# Antibody Fv variants against an ArsR-family regulator

The target was a bacterial DNA-binding transcriptional regulator of the ArsR family.

Target sequence: MTGDVFAALASPVRRELTSLLLSGPRPVNDLAAHFTMSRPSVSEHLRVLRDAGLVTERRHGRRRVYSLEPAPLRELSEWLTPYERFWRERLAGLRDLLDEEDL

Starting Fv, numbered sequentially along each chain: VH: EVQLVQSGAEVKKPGESLKISCKGSGYTFTSQPIGWVRQMPGKGLEWMGIIFLYWSIIRYSPSFQGQVTISADKSITTAYLQWSSLKASDTAMYYCARASDLDDLLVFDLWGQGTLVTVSS VL: DIVMTQTPLSSPVTLGQPASISCRSSQSLVSSDGDNYLSWLQQRPGQPPRLLIYEASKRFSGVPDRFSGSGAGTDFTLKISRVEAEDVGVYYCMQSYDIPYTFGGGTKVEIK

Predicted complex (target, then binder):
């Protein structure tokens, strides 16, 4: 994708927007309901997500409905995989150390 | 047909409770928010608040926060505006209006016929 | 709160002549994409409001082309090119930029 997925998801607002879209496609009115910021501010966040390929829009008449695009999230998931293994190994090691102290 | 139909006129005394209704038909009710607008006799329009029906999120104008309750029953496609204790100053025409997403803008494109509420001793 | 100021308060016009209504906001209503969060409503005597114009200049479905909107940012204008008897009523601008949504004070259009 042309946008930077990590940069796009650095914002708590944009992470919340992607979370809301997990329940299905929604118009701006529904998404904006969750925020106290102005409507143009929400629309700008959606534009950043769209430019990163994380959301797409579909017209239904004059209404735009935004949908989450899961493919770019695979990049994030793949980036996390080695770190998950790293932490799993360290937690197991810490458990072994704590068990030895109990003896 | 696409319409919002409000409950009939009310004549009340101060201190009484009231719940007025706005029934939507002819469209997918939960897909578009319902706002409430007050018009005091001989005065302009005042936005009171809005209910976003998909997640049942309510936003009030600061002037009306704590003064009224906005709610909805999705199963009968009806929104409500409610007072626990009416005041004479609540005498007004009350409109419900559907807020559509037109080109990503919130726009009140469908209005109910209004409910006249008269509060007098 | 975003304050919306309409002028004039009353606009008596001769049938068939133009009318022009001004709306000024206390803050800019334009987004970085150039969208203006401004609507115009008409309220005929004894009737509920109805939508005429959205996004400052886009006519809503079924609105006659004698109604036109213009302006951007903080200054907006509604024009009726040739006023007809059915155009008598009160006209409101409304901003949907930020909560609380607010209306102008209204402009009464009447036939003199």
């Amino acid at each position: 994708m042309t946008g930077d997925v990590f940069a796009a998801l650095a914002s708590p607002v944009r992470r919340e927007l992607t979370s809301l879209l997990l329940s299905g496609p929604r118009p701006v009115n529904d998404l904006a309901a969750h925020f106290t910021m102005s409507r143009p501010s929400v629309s700008e966040h959606l534009r950043v997500l769209r430019d990163a390929g994380l959301v797409t829009e579909r017209r239904h008449g004059r209404r735009r409905v935004y949908s989450l695009e899961p493919a770019p999230l695979r990049e994030l998931s793949e980036w996390l995989t080695p770190y998950e293994r790293f932490w799993r190994e360290r937690l197991a090691g810490l458990r072994d150390l704590l068990d030895e102290e109990d003896l | 047909e696409v319409q919002l139909v409000q409950s009939g006129a009310e004549v009340k005394k101060p201190g009484e409770s009231l719940k007025i209704s706005c029934k939507g038909s002819g469209y997918t009710f939960t897909s578009q928010p319902i706002g409430w607008v007050r018009q005091m006799p001989g005065k302009g329009l005042e936005w009171m608040g809005i209910i976003f029906l998909y997640w049942s999120i309510i936003r009030y104008s600061p002037s009306f926060q704590g003064q009224v309750t906005i709610s909805a029953d999705k199963s009968i496609t009806t929104a409500y505006l409610q007072w626990s204790s009416l005041k004479a100053s609540d005498t007004a025409m009350y409109y419900c209006a559907r807020a559509s997403d037109l080109d990503d803008l919130l726009v009140f494109d469908l209005w109910g016929q209004g409910t006249l509420v008269t509060v007098s001793s | 709160d975003i304050v919306m100021t309409q002028t004039p308060l009353s606009s008596p016009v001769t049938l068939g002549q133009p009318a022009s209504i001004s709306c000024r906001s206390s803050q800019s209503l334009v987004s970085s994409d150039g969208d203006n969060y401004l609507s115009w409503l008409q309220q005929r005597p004894g009737q509920p409001p109805r939508l005429l114009i959205y996004e400052a200049s886009k006519r809503f479905s079924g609105v006659p082309d004698r109604f036109s909107g213009s302006g951007a940012g903080t200054d907006f204008t509604l024009k009726i090119s040739r006023v007809e008897a059915e155009d008598v009523g009160v006209y409101y601008c409304m901003q949907s930029y930020d909560i609380p949504y607010t209306f102008g004070g209204g402009t009464k259009v009447e036939i003199k």

All structures and binding effects described here were computed, and none was measured.

## The VL loops and the VH CDR2 patch

The first candidate combined VL D33I and VL Y54Q. In the starting design, its parent, VL Asp33 grazed target Arg47, while VL Tyr54 lay against target Arg62 and hydrogen-bonded to it. With these swaps, predicted binding went down. No reliable pose emerged. Removing an acid near an arginine may have contributed, but the effects of the two swaps could not be separated.

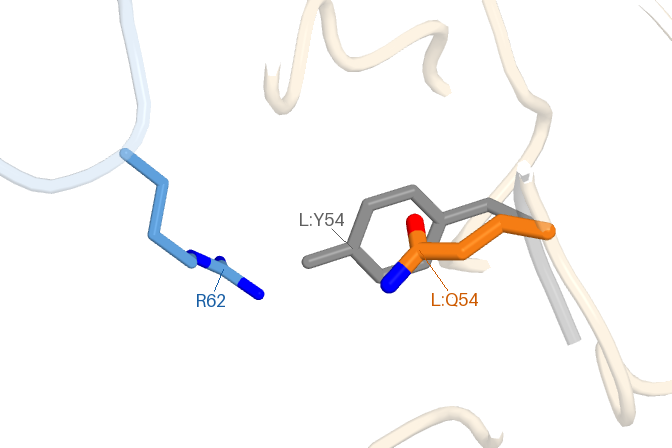
VL Y54Q beside target Arg62, with the old side chain in gray, the new one in orange and the target residue in blue. In every panel, a dashed line is a polar contact in that particular model; the discussion ignores those that don't recur across predictions.

VL Y97R replaced a tyrosine that rested on target Ser38 and Pro40 and shared a backbone hydrogen bond with target Arg39. Per the model, binding moved sharply downward relative to the parent. The complex could not be placed with confidence. Arginine probably fitted the proline surface poorly while bringing positive charge close to target Arg39.

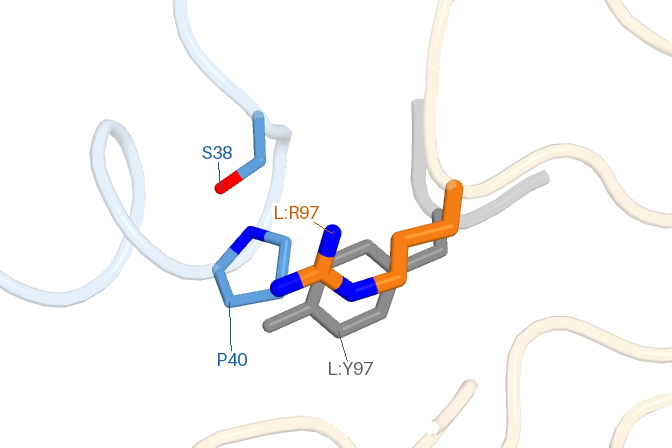
VL Y97R with target Ser38 and Pro40.

VL Y97S put a small side chain in place of the same ring over target Ser38 and Pro40. Predicted binding was weaker. Serine kept the backbone bond to target Arg39 but lost the packing, suggesting that the ring itself contributed. Elsewhere, VH Trp55 gained a hydrogen bond to target His34 and lost contact with target Leu20.

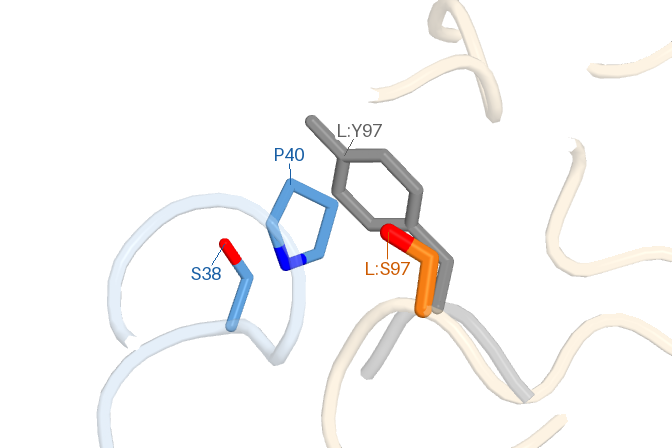
VL Y97S with target Ser38 and Pro40.

VH W55T removed a tryptophan that spanned target Leu20, Arg26, Asp30 and His34. The result was a large loss of predicted affinity, with no dependable pose. An indole can cover both hydrophobic residues and the carbon portions of polar ones, and threonine was probably too small to do so.

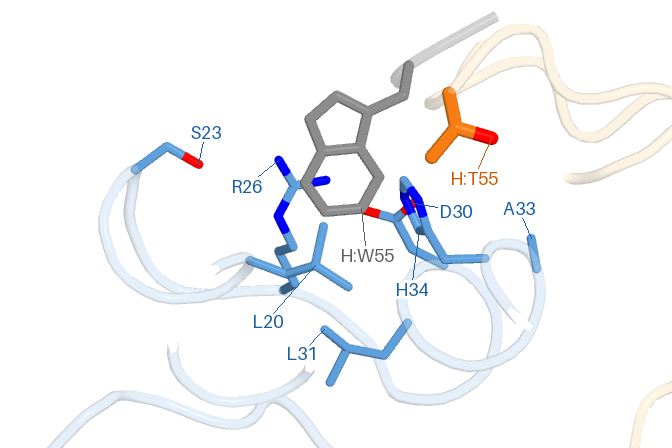
VH W55T among target Leu20, Ser23, Arg26, Asp30, Leu31, Ala33 and His34.

## VH CDR3 and the surrounding loops

VH D101N was paired with VL D98N. VH Asp101 had formed a salt bridge with target Arg39, hydrogen-bonded to the backbone and side chain of target Asn29, and packed against target Pro27, Asn29 and Arg63. VL Asp98 had touched target Ser38. With both acids turned into amides, predicted binding went down steeply, and the pose was uncertain. Because asparagine nearly preserves the shape of aspartate, lost charge was a likely cause, although neither swap was tested alone.

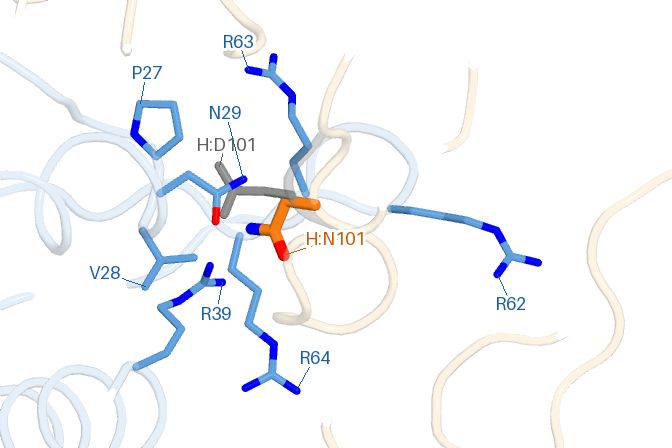
VH D101N among target Pro27, Val28, Asn29, Arg39, Arg62, Arg63 and Arg64.

The next candidate carried VH S100R and VH D101K, replacing a serine that brushed target Asn29 and the aspartate that bridged to target Arg39. Modelled binding moved far below that of the parent. No convincing complex was obtained. The added positive charges would plausibly have been repelled by target Arg39 and Arg63.

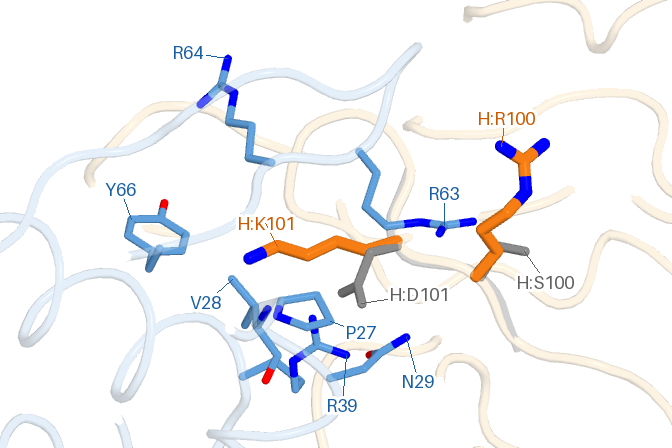
VH D101K and VH S100R laid onto the parent's pose, with target Pro27, Val28, Asn29, Arg39, Arg63, Arg64 and Tyr66.

VH D103E came with VL Y97L. VH Asp103 had made a salt bridge to target Arg59 and a backbone hydrogen bond to target Arg62, while VL Tyr97 had covered target Ser38 and Pro40. Binding was predicted to be much weaker, and the new contacts were unresolved. Losing the tyrosine ring had already been costly, so the longer acid could not be judged separately.

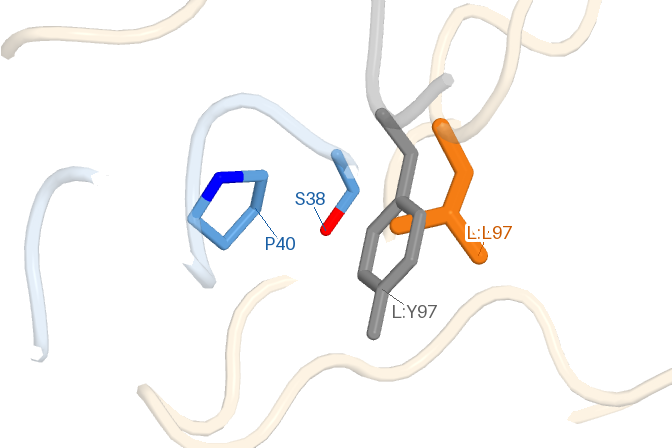
VL Y97L with target Ser38 and Pro40.

VH Q32H and VH W55T changed a glutamine in marginal contact with target Arg63 and the tryptophan lying across target Leu20, Arg26, Asp30 and His34. This candidate showed a large predicted affinity loss and no trustworthy pose. Removing the tryptophan was probably sufficient, as it had been alone, and the histidine did not rescue it.

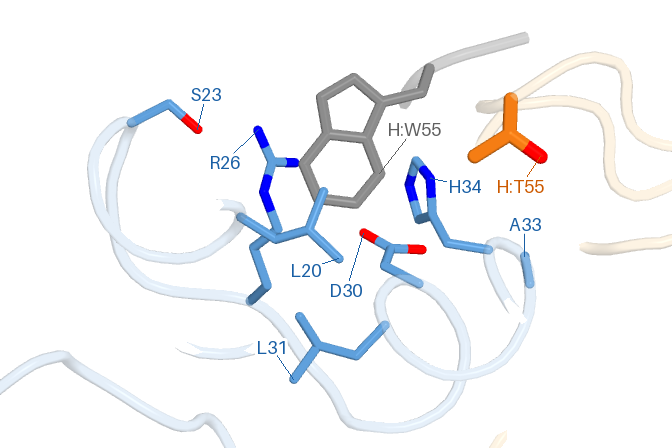
VH W55T with target Leu20, Ser23, Arg26, Asp30, Leu31, Ala33 and His34.

VH D101Y and VL S96Q replaced the aspartate bonded to target Asn29 and Arg39 and a serine that just reached the same arginine. With this pair, computed binding dropped heavily. The model did not settle on a pose. Tyrosine could not supply the salt bridge, and both larger side chains may have crowded the site.

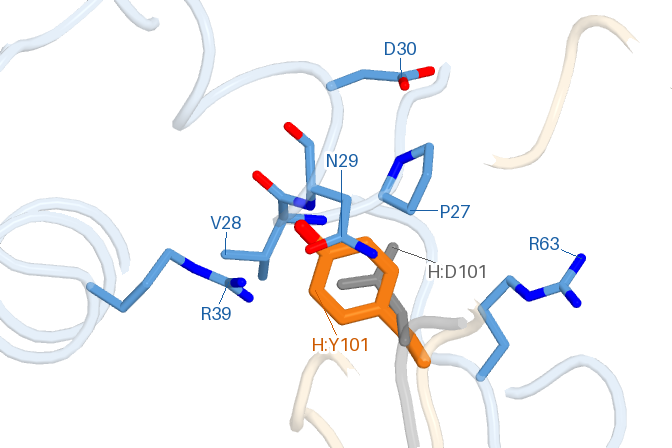
VH D101Y laid onto the parent's pose, with target Pro27, Val28, Asn29, Asp30, Arg39 and Arg63.

VH D103S and VL S96G shortened the acid paired with target Arg59 and the serine at the edge of target Arg39. Per the model, binding moved a long way downward. No reliable geometry was available to explain this. Loss of the salt bridge was one possibility, and extra loop flexibility from glycine was another.

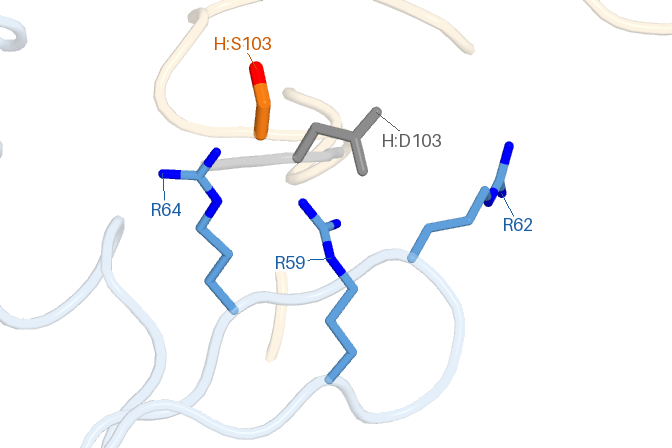
VH D103S with target Arg59, Arg62 and Arg64.

## The CDR1 loops and nearby target arginines

VH Q32Y was combined with VL K58T. VH Gln32 had only skimmed target Arg63, and VL Lys58 had made no consistent contact. Predicted binding was stronger, and this candidate replaced the starting design as the parent.

VH Tyr32 packed against target Arg63 and hydrogen-bonded to it, and the backbone of VH Ser31 also bonded to that arginine. VL Thr58 lightly touched target Arg62, and VH Asp104 no longer sat close to the like-charged target Glu57. Either the ring against an arginine or the removal of a lysine near a basic surface could have helped.

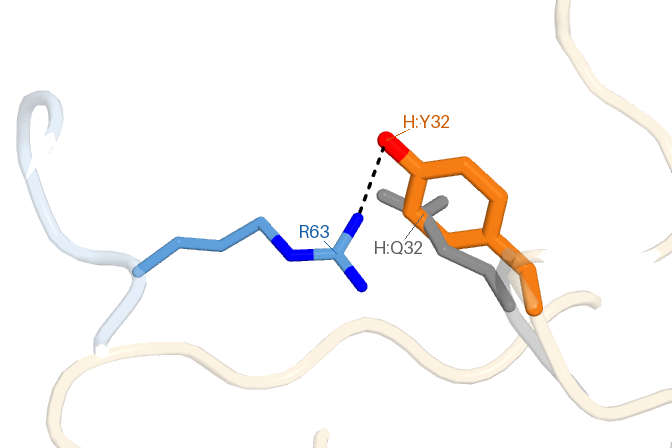
VH Q32Y with target Arg63.

On this parent, VL Y37W and VL Y97T changed the tyrosines that shared target Pro40, the former also touching target Arg39 and the latter target Ser38. The outcome was a large loss of predicted affinity. VL Trp37 retained the old packing partners. VL Thr97 kept target Pro40 and the backbone bond to Arg39, but no longer reached Ser38. VL Ser31 also left target Pro40, and VH Tyr32 lost its hydrogen bond to target Arg63. The pair apparently fitted this surface less closely than the tyrosines had.

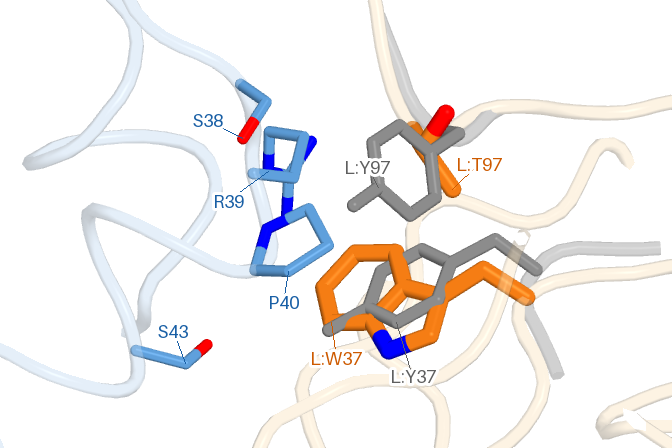
VL Y97T and VL Y37W with target Ser38, Arg39, Pro40 and Ser43.

VH D103I was tried with VL Y37F. In the parent, VH Asp103 formed salt bridges with target Arg59 and Arg62 and a backbone bond with the latter, while VL Tyr37 rested on target Arg39 and Pro40. With these swaps, expected binding went down greatly, leaving no credible pose. A hydrophobic residue among arginines seemed the likelier problem, although the missing tyrosine hydroxyl could also have mattered.

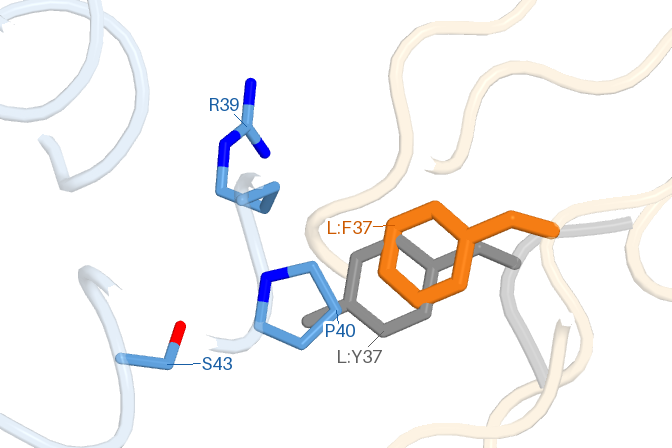
VL Y37F with target Arg39, Pro40 and Ser43.

VH S31D altered a serine that had bonded to target Arg63 through its backbone. Modelled binding moved upward relative to the parent, and the swap was carried forward. Aspartate preserved that bond and added salt bridges to target Arg26 and Arg63, although VH Tyr32 stopped packing against the latter. As the only swap, it accounted for the gain, most likely through complementary charge.

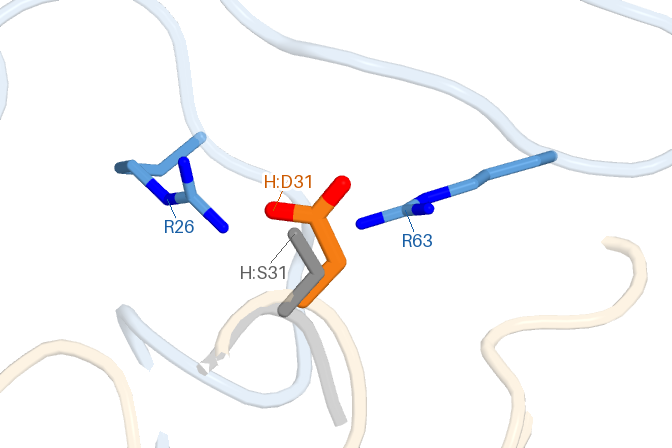
VH S31D with target Arg26 and Arg63.

VL D33E and VL Y54T followed. By this point, VL Asp33 formed a salt bridge with target Arg47, and VL Tyr54 hydrogen-bonded to target Arg62. Binding after the swaps was predicted to be stronger, and both entered the parent.

VL Glu33 kept the salt bridge and also packed along target Arg47. VL Thr54 maintained a hydrogen bond to target Arg62, against which VL Thr58 now packed. The longer acid may have reached its partner better, or the smaller threonine may have made room around target Arg62. Unlike the earlier isoleucine and glutamine at these positions, this pair preserved the negative charge.

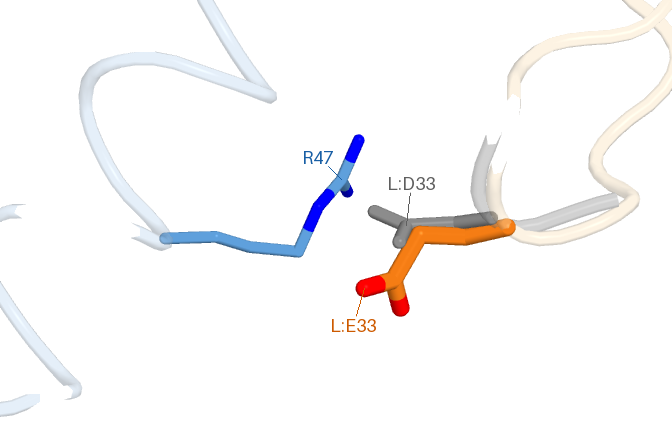
VL D33E with target Arg47.

## VH CDR2 and its target helix

VH I57F and VL D98E enlarged an isoleucine lying on target Ala33 and His34 and an aspartate touching target Ser38. The candidate showed a loss of predicted affinity. Both new residues kept the same partners. VH Leu106 gained contact with target Arg39, while VH Ser100 lost a backbone hydrogen bond to target Asn29. This suggested a small shift in the fit, but the contacts did not clearly explain the loss.

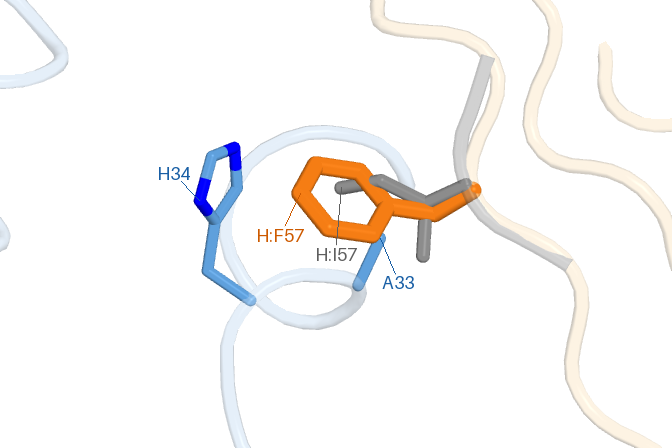
VH I57F with target Ala33 and His34.

VH I57F was then paired with the reversion VL T54Y, changing the isoleucine on target Ala33 and His34 and the threonine bonded to target Arg62. With this combination, predicted binding fell sharply. Both positions retained their partners, and the changes at VH Ser100 and VH Leu106 recurred, pointing to the shared phenylalanine as their source. VL Thr58 also lost its packing against target Arg62. The deeper loss suggested that threonine suited VL position 54 better than tyrosine, though no single swap tested this.

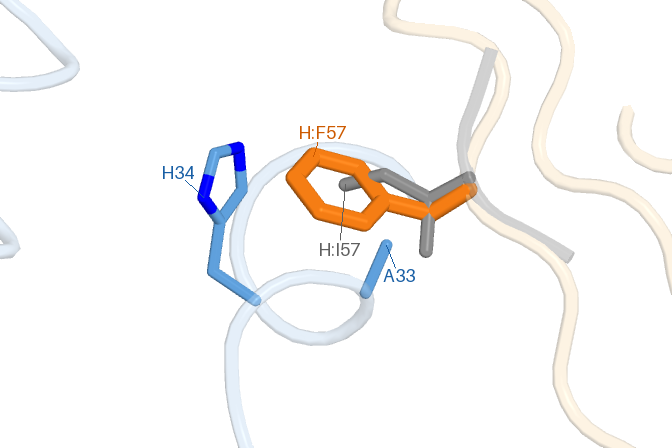
VH I57F beside target Ala33 and His34.

VH Y54Q replaced a tyrosine that lay against target Arg26 and Asp30. Per the model, binding moved downward. Glutamine kept only the contact with target Asp30. The salt bridge from VH Asp31 to target Arg26 disappeared, as did the backbone bond from VH Ser100 to target Asn29. The ring may have held the arginine in position for its acidic partner.

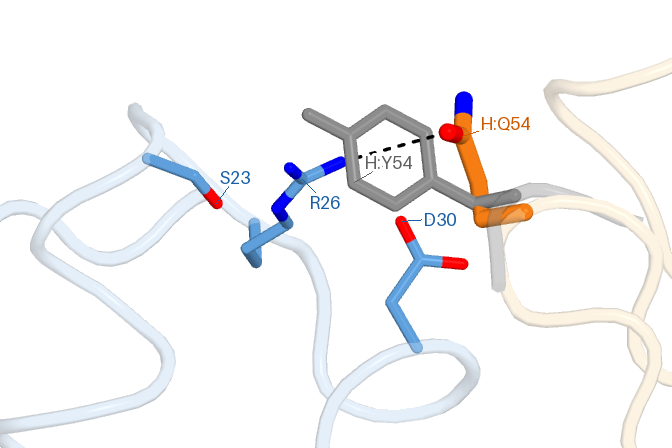
VH Y54Q with target Ser23, Arg26 and Asp30.

## The whole interface

The best design carried VH S31D and Q32Y together with VL D33E, Y54T and K58T. Its predicted binding was far stronger than that of the starting Fv, and its interface was modelled with confidence.

Final Fv: VH: EVQLVQSGAEVKKPGESLKISCKGSGYTFTDYPIGWVRQMPGKGLEWMGIIFLYWSIIRYSPSFQGQVTISADKSITTAYLQWSSLKASDTAMYYCARASDLDDLLVFDLWGQGTLVTVSS VL: DIVMTQTPLSSPVTLGQPASISCRSSQSLVSSEGDNYLSWLQQRPGQPPRLLITEASTRFSGVPDRFSGSGAGTDFTLKISRVEAEDVGVYYCMQSYDIPYTFGGGTKVEIK

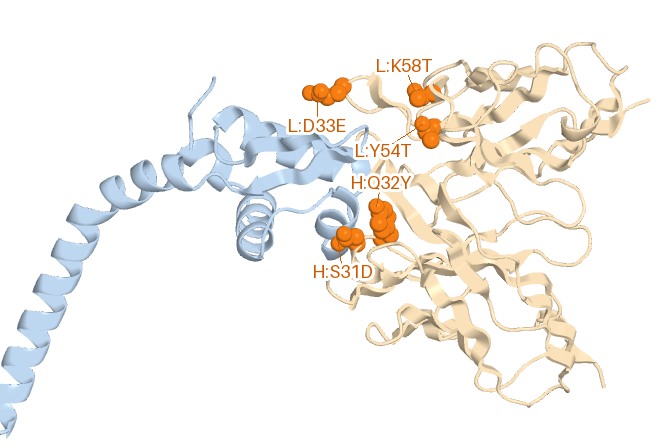
The final complex, with the target in pale blue, the binder in pale orange and the side chains that differ from the start as orange spheres.

The predictions favored acidic side chains facing this target's arginines. At the center, VH Asp101 engaged target Asn29 and Arg39, VH Asp103 paired with target Arg62, and VH Asp104, which was never varied, paired with target Arg64. Every candidate that altered VH Asp101 or Asp103 fared far worse, although each carried a second swap. At the edges, VH Asp31 and VL Glu33 extended the pattern to target Arg26 and Arg47.

The predictions also favored aromatic cover: VH Trp55 across the target patch from Leu20 to His34, VH Tyr54 on target Arg26, and VL Tyr97 on target Ser38 and Pro40. Single swaps supported each of these. Paired swaps gave less certain support for tyrosine at VL 37, isoleucine at VH 57, and threonine at VL 54 and 58 beside target Arg62. The same was true of VH Tyr32, whose contacts with target Arg63 were not evident in the final model.

Overall, the model favored designs that avoided neutralizing or reversing the VH CDR3 acids, placing positive charge near target Arg39, removing the key aromatic rings, or adding bulk against target Ala33 and His34.